# Mutating a minibinder against a Streptomycetaceae ankyrin

The target is an ankyrin from Streptomycetaceae: MMSEWEGYWTAAHAAVENEDAELLARLLSQGADPNETCQGMTLLTHAIDAEGDGAVQSGHPLTVHTTAVLLAFGADPKLVDPAGRTPTEVARRHGHTMAEGLLQAHLAKAR

The starting design is a 76-residue minibinder: SIEETFEELEEEVKDDERGREIVKKYKDEFYPLLKAKIKEMRDEVPEDDEKAQKELRLKIRNFKNRFVKNILKDLQ

A model of the two together, with the target as the first chain:
Amino acid sequence: MMSEWEGYWTAAHAAVENEDAELLARLLSQGADPNETCQGMTLLTHAIDAEGDGAVQSGHPLTVHTTAVLLAFGADPKLVDPAGRTPTEVARRHGHTMAEGLLQAHLAKAR
Amino acid sequence: SIEETFEELEEEVKDDERGREIVKKYKDEFYPLLKAKIKEMRDEVPEDDEKAQKELRLKIRNFKNRFVKNILKDLQ
């Protein structure tokens, strides 16, 4: 079962999938593209998706750590992923209000 | 399968009261919610849309893998 995931994610997307914000920040500081896509998602839509699912599936508080790291390293808050979704759409679908607010703050700065 | 995963975890934690409580909480409380959400995801995709069905299968597998990951994190 788990062997089918080998090679499925890039290093940055694997860090996002595991909600490992420290590894993600390290990879981005070393030159990983904050707008990278993998398996139909940008890093940003992937991060918001994983954060939303994690909270619901575990009962733990919703976190925004990997989303925040991506935005700090210049991920485009408007970038449509290959599946056709924006980060705001993904956040709204999950009810991820912290990610929605963070995205809005970055979109306002872009004006 | 998720059921097989619970069988393996229950054996692994059989002598650990904290571990048994965590696995039981996920099995009794969160797994029914997981199943309900997967049903919702399937209901949103037409059965005759082969591309969407392939994407759906990968999304469901990823969703289930996240569920197992959360259990393992709590057990650590």

All structures and effects described here are computed predictions, untested by experiment.

## F63Q and D74I

Both mutations fall in the binder's third helix. F63 rests against target residues D53 and Q57, with a backbone hydrogen bond to Q57, while D74 touches and hydrogen-bonds to the target's H60.

The design ranks about level with the start, which remains the current lead. Q63 only grazes its neighbors, and I74 still leans on H60. Elsewhere, a salt bridge to the target's D53 and contacts with Y8 appear, while some contacts with E4, W5 and G59 go. These gains and losses may cancel.

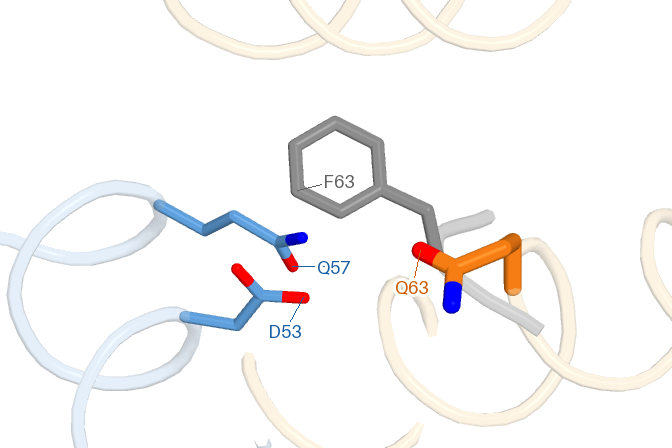
F63Q beside target D53 and Q57, with the old side chain in gray, the new one in orange and target residues in blue. In every panel, a dashed line is a polar contact in that particular model; the description keeps to bonds found in a majority of the models.

## F30S and K69L

F30, in the binder's second helix, covers the target's Q57, S58 and G59. K69, in the third, brushes the target's E17 and N18.

The calculation disfavors the pair and finds no reliable binding pose. Losing the ring's broad surface could be responsible, but so could the change at position 69.

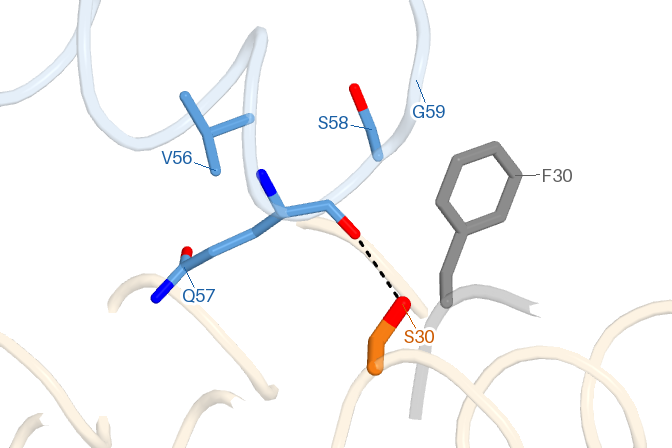
F30S next to target residues V56 through G59.

## R66L

From the third helix, R66 forms salt bridges with the target's E17, D49 and D53 and lies against A50.

With leucine here, the modelled interaction gets much weaker, and the binder's placement becomes uncertain. A short, neutral side chain presumably leaves that acidic cluster without its charged partner.

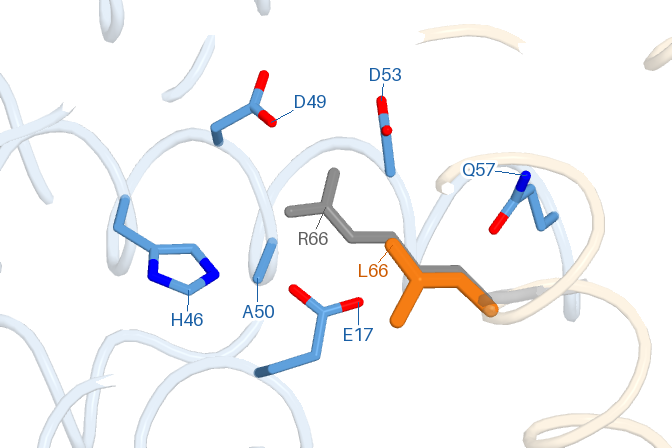
R66L, overlaid on the earlier pose, among target E17, D49, A50 and D53.

## F63Y

This mutation adds a hydroxyl to the binder ring that sits on the target's D53 and Q57.

The design ranks higher and becomes the current lead. Y63 keeps the same packing and backbone hydrogen bond, so the contacts do not explain the gain. Tyrosine may simply suit these polar surroundings better.

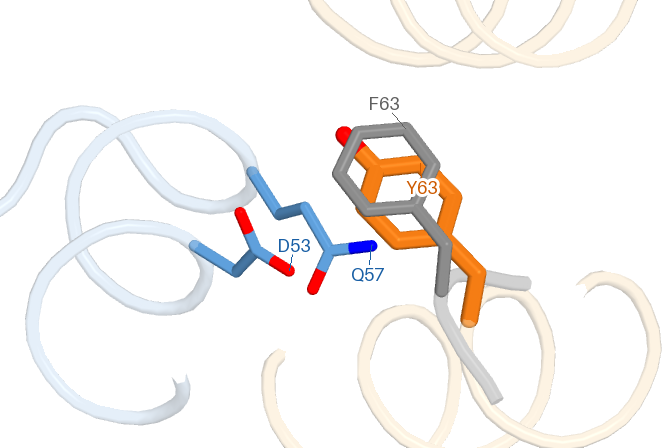
F63Y against target D53 and Q57.

## K73H

Near the end of the third helix, K73 donates a hydrogen bond to the backbone of the target's N18.

Histidine is predicted to diminish binding. The binder adopts a different pose, with H73 against the target's A83. Lysine's long reach to N18 probably helps hold the original arrangement.

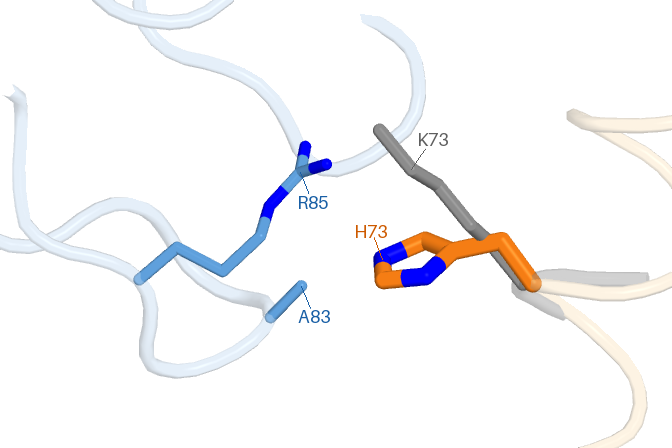
K73H near target A83 and R85, with the old binder overlaid on the new pose.

## F30K

Lysine replaces the binder ring that spans the target's Q57, S58 and G59.

The ranking hardly moves, and the current lead keeps F30. K30 only skims those residues, which suggests that close aromatic packing is dispensable here.

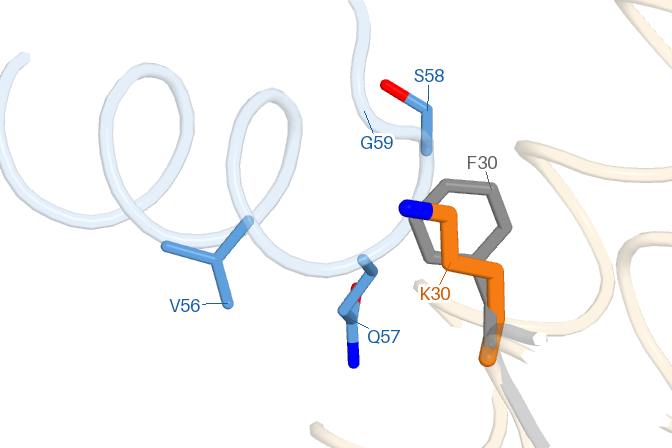
F30K alongside target residues V56 through G59.

## D74S

The binder's D74, which lies against the target's H60 and hydrogen-bonds to it, is shortened to serine.

The modelled interaction gets weaker. S74 scarcely reaches H60, and binder R61 loses its salt bridge to target E4. Since isoleucine kept touching H60 and was tolerated alongside F63Q, reach may matter more than negative charge.

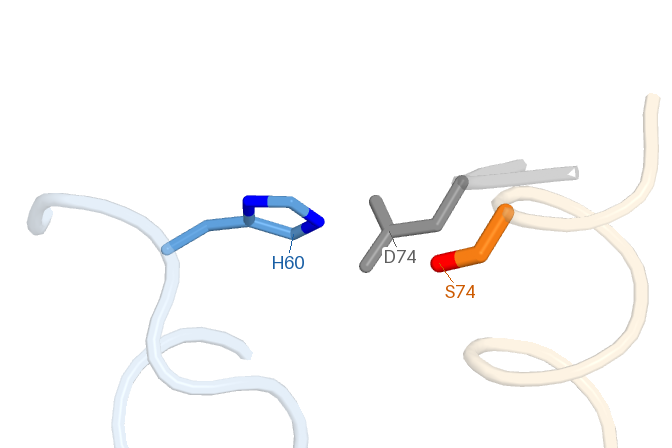
D74S beside target H60.

## F30R and E50P

Arginine replaces F30 over the target's Q57 to G59. Proline replaces E50, a third-helix residue with no lasting target contact.

This design is favored by the calculation and takes over as the current lead. R30 touches the target's S58 and hydrogen-bonds to the backbone of V56. Binder K25 gains a hydrogen bond to the S58 backbone, while R61 loses contact with target W5. P50 makes no lasting contact either, so the new hydrogen bonds are the likelier explanation, though the two mutations' effects are not separated.

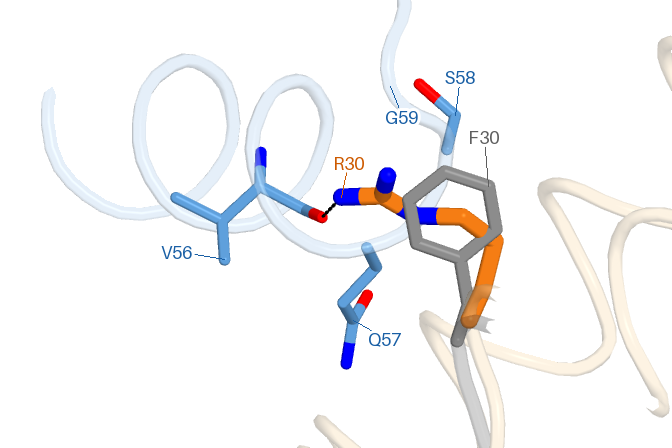
F30R with target V56, Q57, S58 and G59.

## R30P and F67E

Binder R30 engages the target's V56 and S58. F67, in the third helix, lies on target Q57 and makes a backbone hydrogen bond to it.

The double mutant ranks far lower, with no dependable pose. Proline may distort the second helix, and glutamate trades a ring for a negative charge near an already acidic surface. Either could account for the drop.

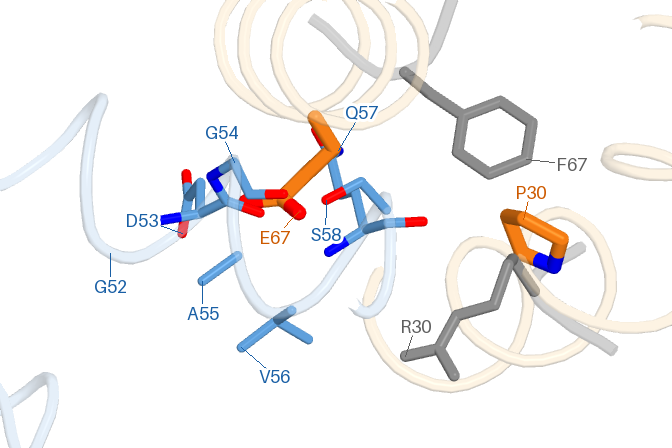
R30P and F67E, overlaid on the earlier pose, along target residues G52 through S58.

## Y26L

Y26, in the second helix, rests on the target's S58.

Leucine is predicted to diminish binding sharply, and the model cannot place the binder with confidence. That modest contact hardly explains so large an effect. Perhaps the flat ring also braces neighboring binder side chains in a way that branched leucine cannot.

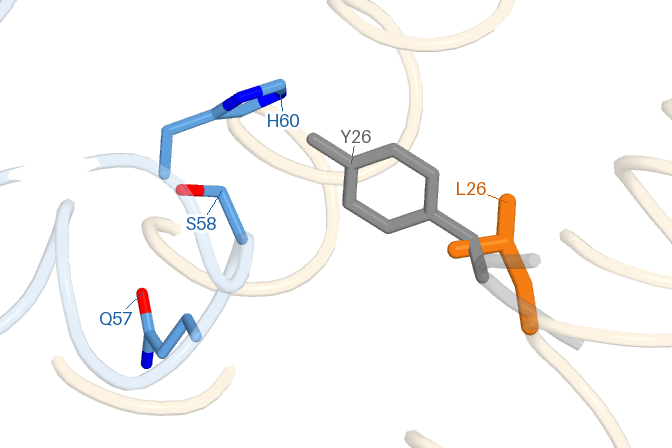
Y26L near target Q57, S58 and H60.

## K25Y and R30F

These mutations put rings in place of two second-helix hydrogen-bond donors: K25, which reaches the backbone of target S58, and R30, which reaches that of V56.

The calculation strongly disfavors the result. F30 again covers Q57 to G59, but Y25 finds no stable partner, and binder R66 loses its packing against target D49. Giving up both backbone hydrogen bonds is a plausible cause.

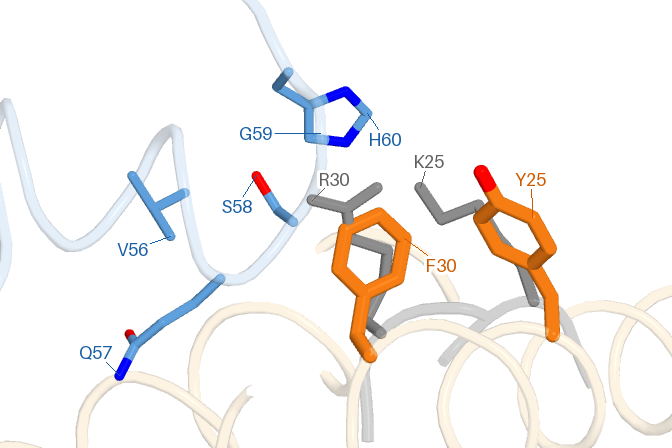
K25Y and R30F around target residues V56 through H60.

## R30Y

Here R30, the partner of the target's V56 and S58, changes alone.

The design ranks lower. Y30 spreads over Q57 to G59, but the V56 hydrogen bond is gone, as is the one from K25 to S58. New contacts from binder R61 to target W5 and from binder K69 to target N18 apparently fail to compensate. Because P50 is still present, this supports a contribution from arginine itself.

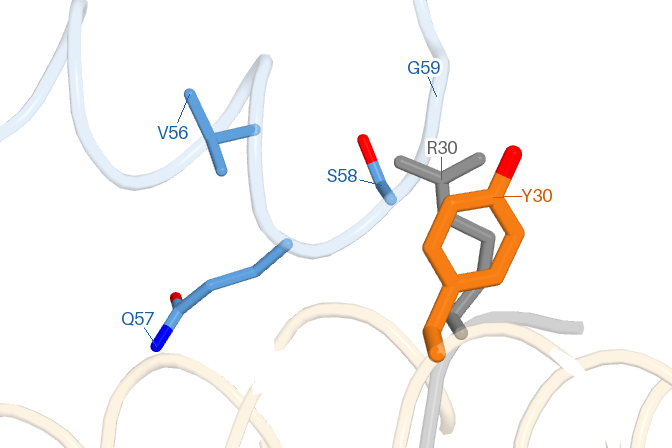
R30Y facing target residues V56 through G59.

## R30L and D74K

Leucine replaces the arginine bonded to the target's V56, while lysine reverses the charge next to the target's H60.

The modelled interaction gets far weaker, and no convincing pose emerges. Leucine's side chain cannot donate a hydrogen bond, and lysine may be a poor neighbor for histidine. How the loss divides between them is unknown.

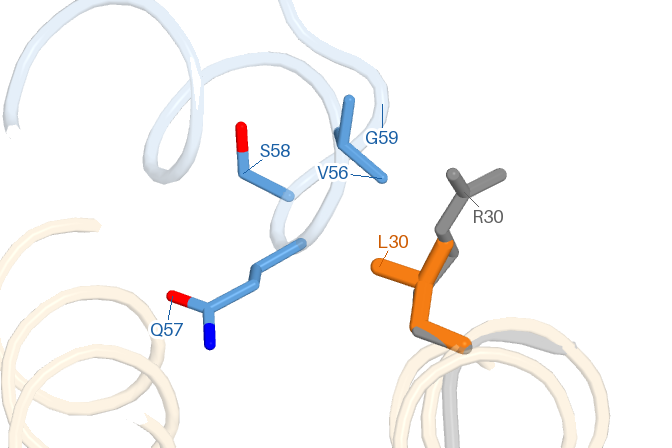
R30L, overlaid on the earlier pose, by target residues V56 through G59.

## N62I

N62, in the third helix, makes only glancing contact with the target's W9 and E17.

Isoleucine is predicted to boost binding, making this design the current lead. I62 nestles against the target's W5 and W9. Binder L58 now meets W5 and Y8, and R61 regains W5, although R66 packs less closely on target D49. A branched hydrophobic side chain probably fits this aromatic patch better than a polar amide does.

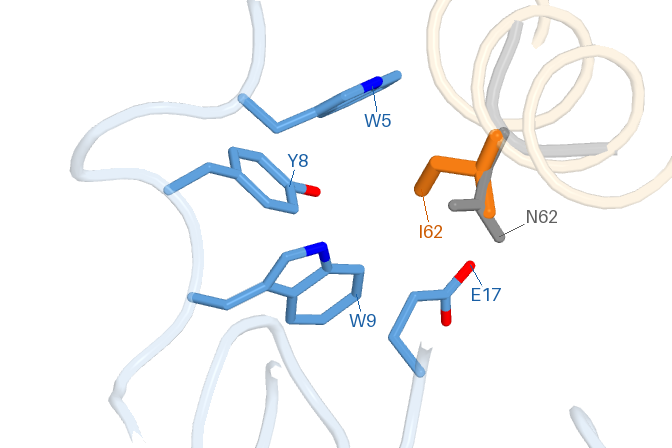
N62I among target W5, Y8, W9 and E17.

## R66Y

Tyrosine takes the place of the binder arginine that bridges the target's E17, D49 and D53.

This design falls far lower in the ranking and has no well-defined pose. With both leucine and tyrosine strongly disfavored, the site appears to need positive charge, for which bulk is no substitute.

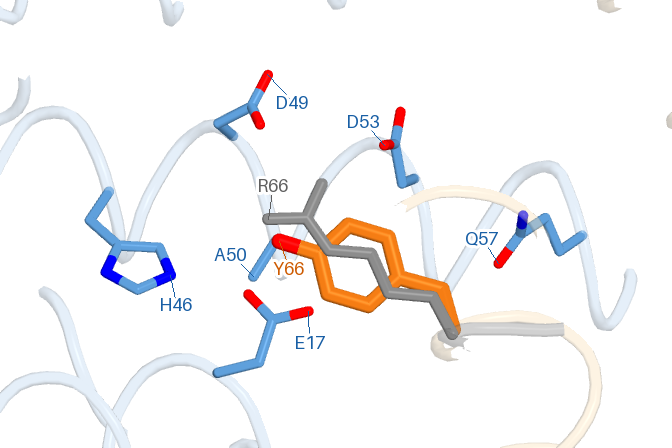
R66Y, overlaid on the earlier pose, near target E17, D49, A50 and D53.

## F67S

Serine removes the binder ring that presses on the target's Q57.

Predicted binding diminishes. S67 keeps the backbone hydrogen bond to Q57 but loses the packing. Binder R30 picks up contacts with target Q57 and G59, while R66 no longer lies snugly against D53. The ring likely supplies a surface that the hydrogen bond alone cannot replace.

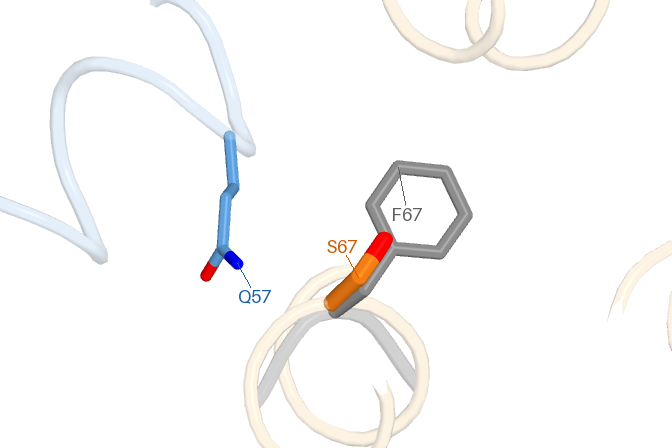
F67S beside target Q57.

## F30R, E50P, N62I and F63Y together

The best design carries these four mutations, ranks far above the start and has a confidently predicted interface.

Its sequence is: SIEETFEELEEEVKDDERGREIVKKYKDERYPLLKAKIKEMRDEVPEDDPKAQKELRLKIRIYKNRFVKNILKDLQ

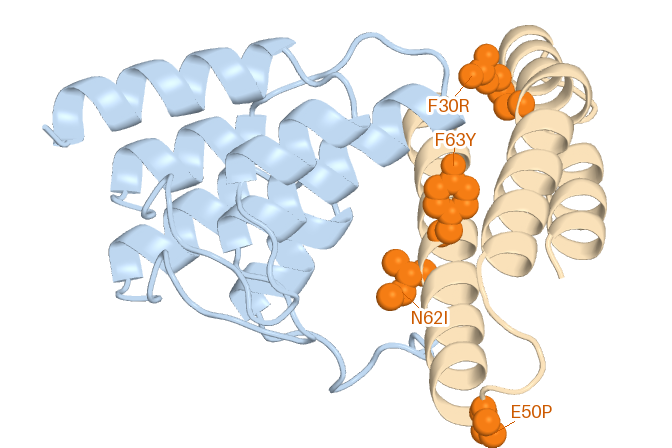
The whole complex, with the target in pale blue, the binder in pale orange and the side chains from F30R, E50P, N62I and F63Y as orange spheres.

## What this target wants from a binder

The predictions favor arginine at binder position 66, facing the target's acidic E17, D49 and D53, and a hydrophobic side chain such as isoleucine at 62, against W5 and W9.

Around the target's Q57 and S58, they favor aromatic rings: tyrosine at binder positions 26 and 63, and phenylalanine at 67. The backbone of that same target stretch appears best served by long hydrogen-bond donors, the binder's R30 and K25. Toward the binder's end, the preference is for K73 reaching target N18 and a residue at 74, such as aspartate, that stays in contact with H60.

The calculations argue most clearly against removing the charge at 66 or the ring at 26. They also disfavor serine at 67 or 74, histidine at 73, and exchanging R30 for an aromatic ring.